The target is a bacterial anti-sigma factor antagonist.

Target sequence: MSSTVSVLQPSGILDSTKVESFRQQVEEALAAGADIVLVDLQDISFIDSSGLGALVVVLKKVRAVDRRMYICSVNDQVRMLFELTSMDQVFSVLADRAEFEAKVLNAAE

Starting nanobody: QVQLQESGGGLVQPGGSLRLSCAASGFYGEILYESWVRQAPGEGREWVSFIIISNGKTYYADSVKGRFTIARDNVKNTLYLLMDSLKSDDTAVYYCAKFVRISAGIEKDYWGQGTQVTVSS

Here is the predicted structure of the unmutated complex.
Amino acid sequence: MSSTVSVLQPSGILDSTKVESFRQQVEEALAAGADIVLVDLQDISFIDSSGLGALVVVLKKVRAVDRRMYICSVNDQVRMLFELTSMDQVFSVLADRAEFEAKVLNAAE
Amino acid sequence: QVQLQESGGGLVQPGGSLRLSCAASGFYGEILYESWVRQAPGEGREWVSFIIISNGKTYYADSVKGRFTIARDNVKNTLYLLMDSLKSDDTAVYYCAKFVRISAGIEKDYWGQGTQVTVSS
């Protein structure tokens, strides 16, 4: 009855050089049976348009198989990017891993 | 054809100052924000500062806060980075970037070619 969580923690700048590797990691998590994908952005300093596109693509892939994706630990640049593109209304964004555990894992139990 | 050109880099002693400029031409669409990003030798890129065009709000990385100032000339559509109290750790290639909405739901980044800043005694 517990949910299987896969945590992805990219680092540096999420840009065109990292997009394919990031997508592959999400696909592998889903293939391995993850019910929830958590994208922890605490080590990301900057996301460009390619990185934003990758987040949208993986969200659609996760939803297509009736799974859930959360994002946490966004910095000021990422928050601004989400707000300017209205992705704050699309992505499920939490403050950090502790909030994810409290609101998603513990509440679901 | 969007073109971004940085200038104002150079060699400076620790404690010195520089002003970087980013001139833009060929722009098409709505600029949402502008930024400075740097890359030191052998390292990944690090964001430095950005400014939101609609409201003028600015943000700075902790490593440069209090020393660097991002500014715009709205008449010339030119972006500046005023760098004071430079340290050796600030040595990098500095890039300007613009995040642009080119149509509804479609955004694109444009990057300059970079300008070298070297801080050494």

All structures and effects on binding are estimates from a structure prediction model, presumably reasonable but not measured.

## Variant 1: Y59L and D109G

In the starting nanobody, the first baseline, Tyr59 (CDR2) rests against target Asp76, while Asp109 (CDR3) hydrogen-bonds to target Ser49 beside the like-charged Asp48. With Y59L and D109G, predicted binding is reduced. The variant cannot be placed reliably on the target. Glycine removes a charge repulsion but may leave CDR3 too flexible.

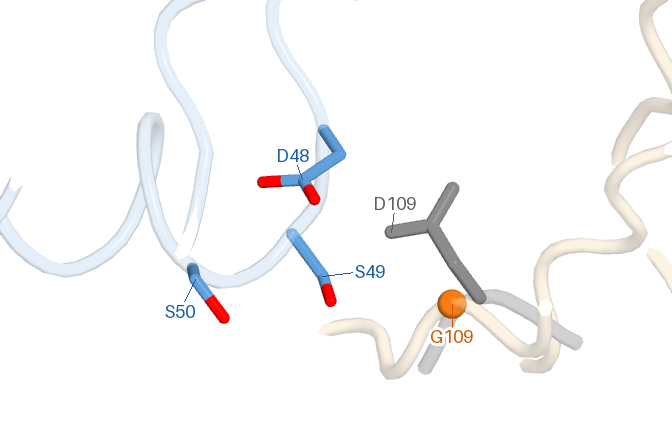
D109G, with the old residue in gray, the new in orange and target Asp48, Ser49 and Ser50 in blue. These views use one predicted model apiece and draw its polar contacts as dashes; the text follows the consensus of the predictions, so the two can differ.

## Variant 2: Y33L and F99E

Y33L replaces a CDR1 tyrosine that hydrogen-bonds to target Gln77 and touches Met80 and Leu84. F99E replaces a CDR3 ring lying against target Ser49, Leu81 and Thr85. The pair is predicted to bind far more weakly. No dependable complex emerges, but burying a charge beside Leu81 is probably costly.

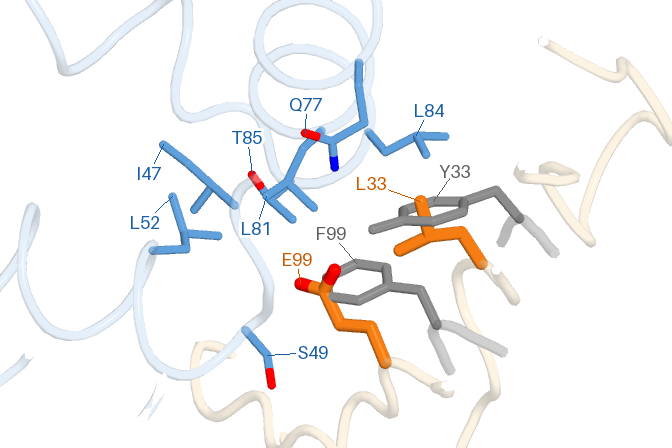
F99E and Y33L near target Ser49, Gln77, Leu81 and Leu84.

## Variant 3: E107S and D109Y

Both changes fall in CDR3, where Glu107 grazes target Ser49 and Thr85, and Asp109 meets target Asp48 and Ser49. The variant underperforms badly in silico. Its contacts are uncertain, though tyrosine may be too bulky for position 109.

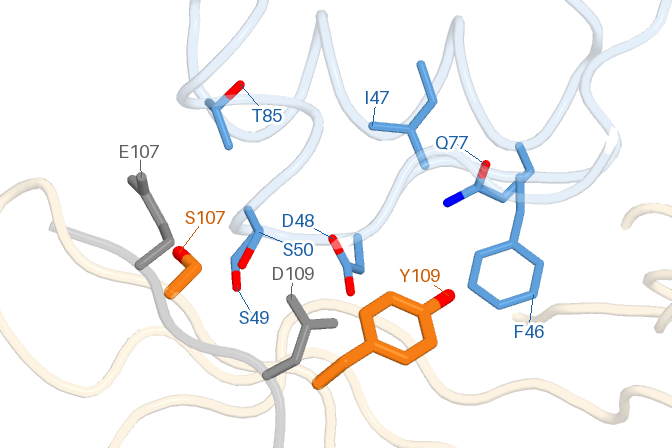
D109Y and E107S with target Asp48, Ser49 and Thr85.

## Variant 4: F50W and F99T

F50W enlarges a CDR2 ring covering target Asp76, Gln77 and Met80, while F99T removes the ring beside target Leu81. Together they are predicted to diminish binding sharply. With no reliable placement, crowding at 50 and lost hydrophobic contact at 99 are both plausible causes.

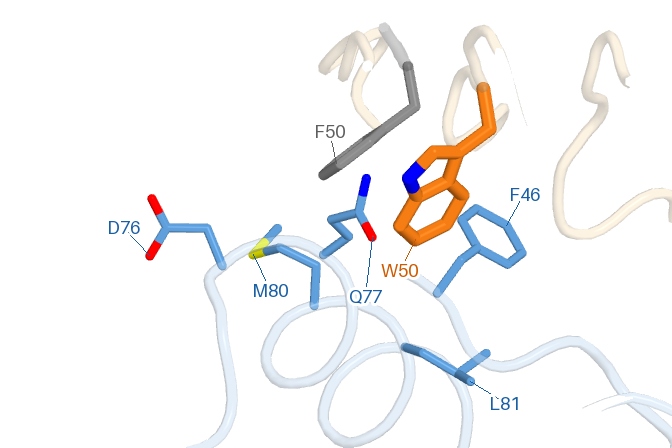
F50W beside target Asp76, Gln77 and Met80.

## Variant 5: Y33W and D109S

Y33W enlarges the side chain facing target Gln77, Met80 and Leu84, and D109S removes the acid next to target Asp48. This design is predicted to bind more weakly. Its binding mode is unresolved, but tryptophan may crowd the target helix.

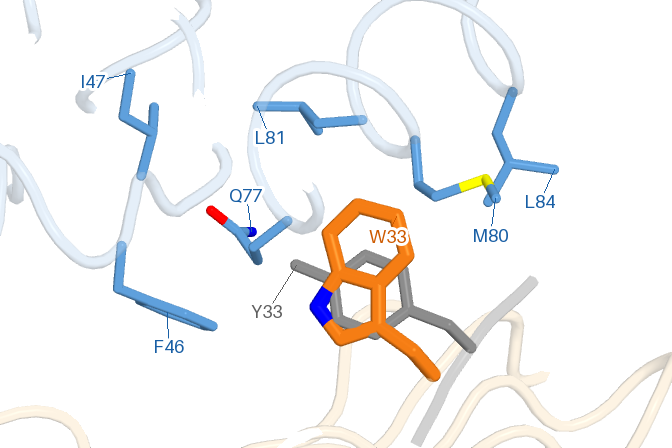
Y33W facing target Gln77, Met80 and Leu84.

## Variant 6: I52L and R101Y

The binder's Ile52 (CDR2) touches target Met80, and its Arg101 (CDR3) hydrogen-bonds to the backbone of target Leu84. Changing them to leucine and tyrosine reduces predicted binding. No trustworthy structure shows whether altered packing or a lost hydrogen bond is responsible.

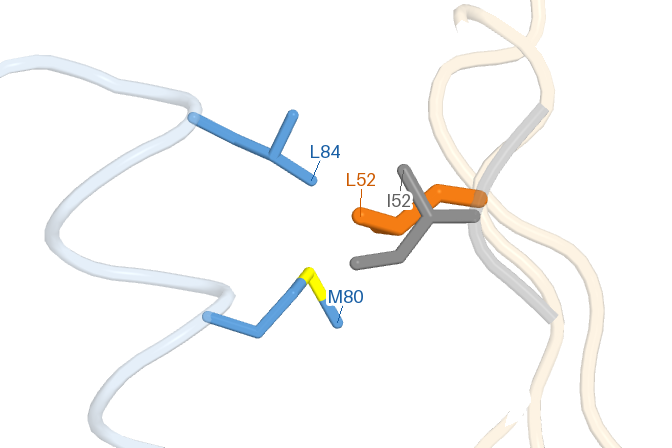
I52L with target Met80 and Leu84.

## Variant 7: Y33A and Y59R

Y33A removes the ring contacting target Gln77, Met80 and Leu84, and Y59R replaces the ring against target Asp76. The variant outperforms the starting design in silico and becomes the baseline.

Ala33 retains only Met80, and Arg59 just brushes Asp76. In the binder framework, Trp47 trades packing against target Ser45 for Asp76 and Gln77, and Arg45 gains a backbone hydrogen bond to Ser45. The small alanine may let the nanobody settle differently while arginine complements the acid, but their contributions cannot be separated.

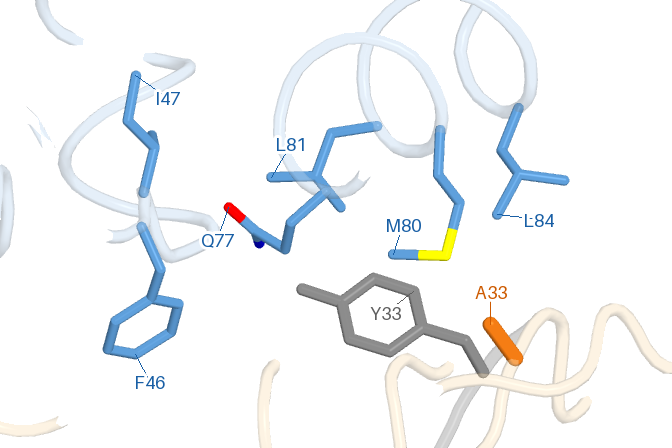
Y33A near target Gln77, Met80 and Leu84.

## Variant 8: F50Q and D109P

F50Q makes the side chain over target Asp76, Gln77 and Met80 polar, and D109P replaces a hydrogen-bonding partner of target Ser49. Predicted binding is greatly reduced, and the complex is poorly defined. Glutamine probably covers the helix less well, while proline restricts the backbone and cannot donate a hydrogen bond.

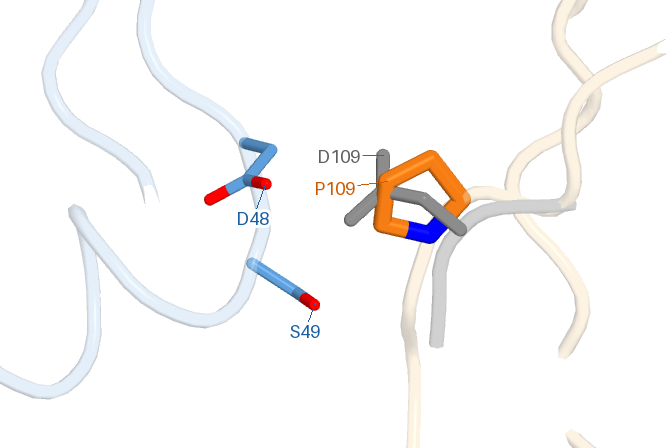
D109P laid onto the earlier design's pose, with target Asp48 and Ser49.

## Variant 9: R59Y and I106T

R59Y restores tyrosine where arginine lightly contacts target Asp76, and I106T alters a CDR3 residue with no consistent target contact. The combination underperforms the baseline in silico. Tyr59 lies against Asp76, Thr106 stays unengaged, and framework Val37 meets target Phe46. This suggests that the positive charge at 59 helps, although an indirect effect of Thr106 remains possible.

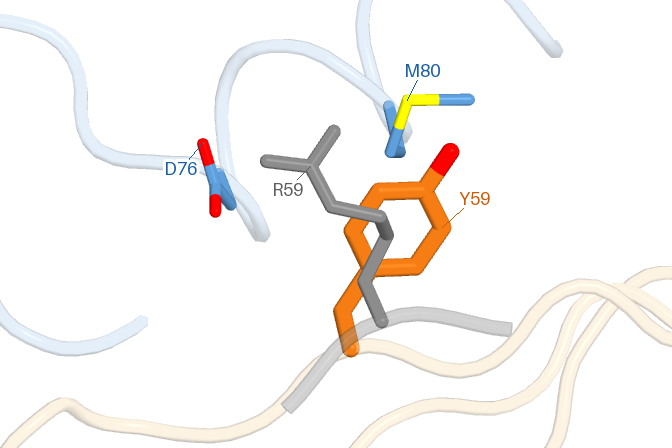
R59Y with target Asp76 and Met80.

## Variant 10: F50Y and R59E

F50Y adds a hydroxyl to the ring on target Asp76, Gln77 and Met80, and R59E reverses the charge beside Asp76. The result is predicted to bind much more weakly. Tyr50 keeps the same partners, whereas Glu59 brings its acid close to Asp76. Repulsion is the likely cause, though burying the hydroxyl may add a penalty.

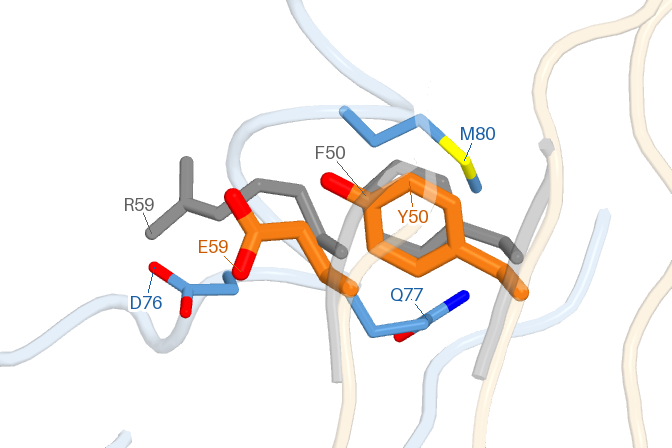
F50Y and R59E beside target Asp76, Gln77 and Met80.

## Variant 11: R59S and F99V

R59S shortens the side chain near target Asp76, and F99V removes the ring that now touches target Leu81, Leu84 and Thr85. These changes are predicted to diminish binding. Ser59 hydrogen-bonds to Asp76, but Val99 makes no lasting contact. The new bond apparently fails to offset the lost packing and charge.

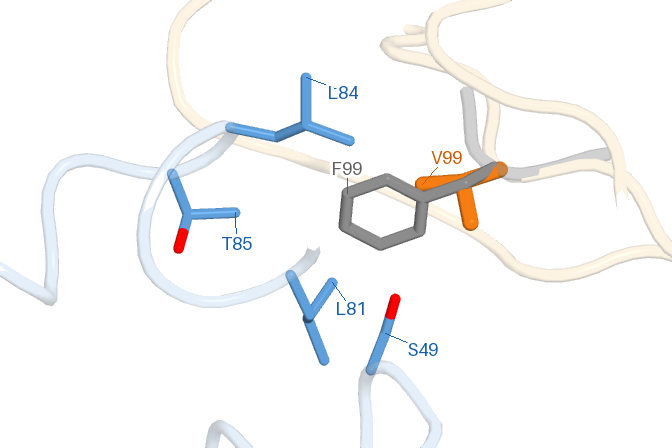
F99V with target Leu81, Leu84 and Thr85.

## Variant 12: F99E and R101L

F99E substitutes an acid for the ring on target Leu81, Leu84 and Thr85, and R101L removes the arginine bonded to the Leu84 backbone. In silico, the variant underperforms by a wide margin. It has no dependable placement, but glutamate again seems ill suited to this largely nonpolar patch.

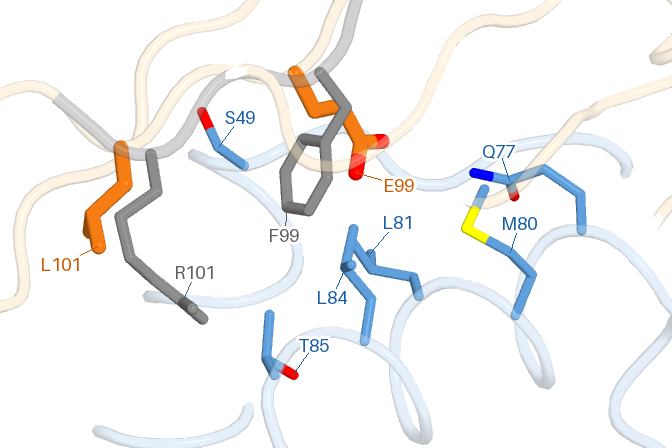
F99E and R101L near target Leu81, Leu84 and Thr85.

## Variant 13: E107N and D109S

E107N and D109S neutralize two CDR3 acids, the first touching target Thr85 and the second target Asp48 and Ser49. Predicted binding is improved, and both changes enter the baseline.

Ser109 hydrogen-bonds to Ser49 through backbone groups, while Asn107 only skims Ser49 and Thr85. Framework Trp111 gains a hydrogen bond to Asp48, and binder Ser35 and Val37 reach target Phe46. Binder Phe99 and Arg101 lose their contacts with target Leu84, as does Trp47 with target Asp76. Relief of repulsion near Asp48 is a likely explanation. D109S also appears in variant 5, so its accompanying changes seem to matter.

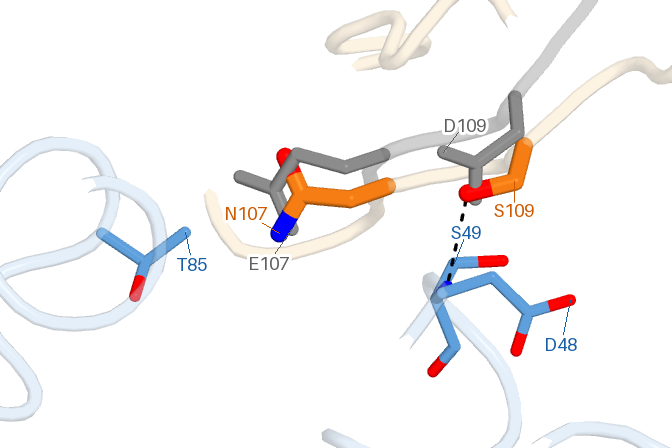
D109S and E107N with target Asp48, Ser49 and Thr85.

## Variant 14: F50I and S109H

F50I removes the ring spanning target Asp76, Gln77 and Met80, and S109H enlarges the residue against target Asp48 and Ser49. The design is predicted to bind far more weakly. Ile50 reaches only Met80. His109 keeps the Ser49 hydrogen bonds and touches target Phe46, but binder Ala33 loses Met80 and Ser35 loses Phe46. Poorer helix coverage and added bulk may shift the interface unfavorably, despite new contacts elsewhere.

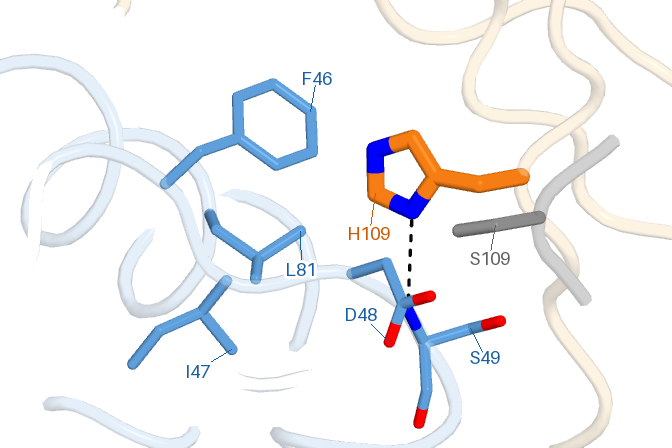
S109H beside target Phe46, Asp48 and Ser49.

## Variant 15: F99L and I106D

F99L trims the side chain contacting target Ser49, Leu81 and Thr85, and I106D puts an acid at an unengaged CDR3 position. Predicted binding is reduced. Leu99 retains only Leu81, and Asp106 finds no stable partner. Leucine probably cannot span the patch, though the added negative charge may also contribute.

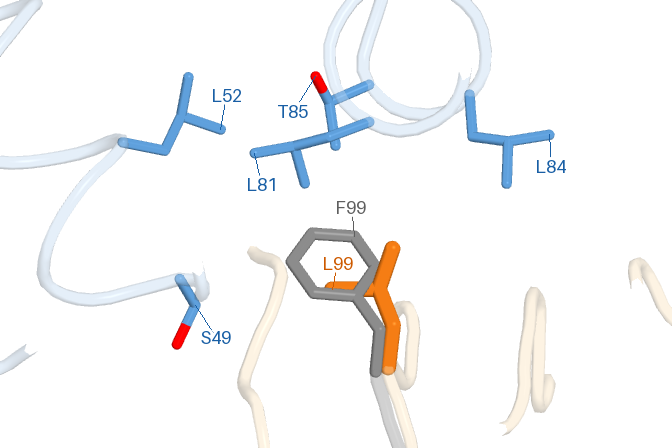
F99L with target Ser49, Leu81 and Thr85.

## Variant 16: L32F and S109K

L32F enlarges a CDR1 residue resting on target Leu84, and S109K replaces the serine at target Asp48 and Ser49. The pair is predicted to diminish binding severely, and no reliable complex is obtained. Lysine could complement Asp48, but its length, or the ring at 32, may not fit.

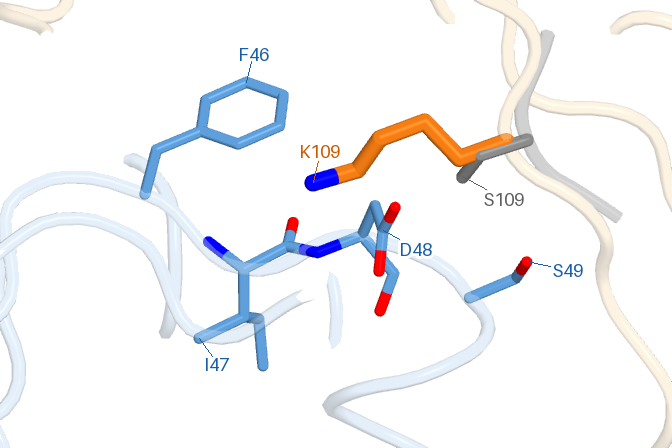
S109K laid onto the earlier design's pose, with target Phe46, Asp48 and Ser49.

## Final design

Variant 13, carrying Y33A, Y59R, E107N and D109S, is the best overall. It is predicted to bind far more tightly than the starting nanobody, with moderate confidence in the modelled interface.

Final sequence: QVQLQESGGGLVQPGGSLRLSCAASGFYGEILAESWVRQAPGEGREWVSFIIISNGKTRYADSVKGRFTIARDNVKNTLYLLMDSLKSDDTAVYYCAKFVRISAGINKSYWGQGTQVTVSS

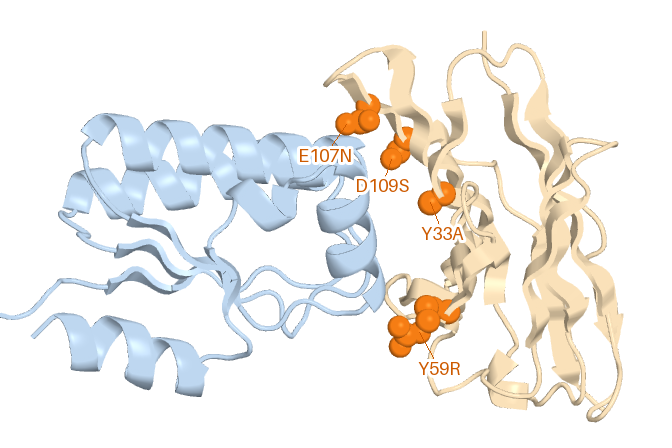
The final complex, with the target in pale blue, the binder in pale orange and the changed side chains as orange spheres.

## What the predictions favor

Along the target's helical stretch from Asp76 to Thr85, the predictions favor phenylalanine at binder positions 50 and 99. Every variant replacing either ring underperforms, although changes always come in pairs, so individual preferences are inferred. Binder Leu32, Ile52 and a small Ala33 add nonpolar contact around target Met80 and Leu84, and Arg59 forms a salt bridge with target Asp76 in the final model.

Around target Phe46, Asp48 and Ser49, framework Val37, Trp47 and Trp111 supply hydrophobic packing, and the favored CDR3 pairs a small, polar Ser109 with a neutral Asn107. The predictions argue against acids facing target Asp48 or Asp76, smaller or charged residues at 99, reshaping the ring at 50, and bulky side chains, proline or glycine at 109.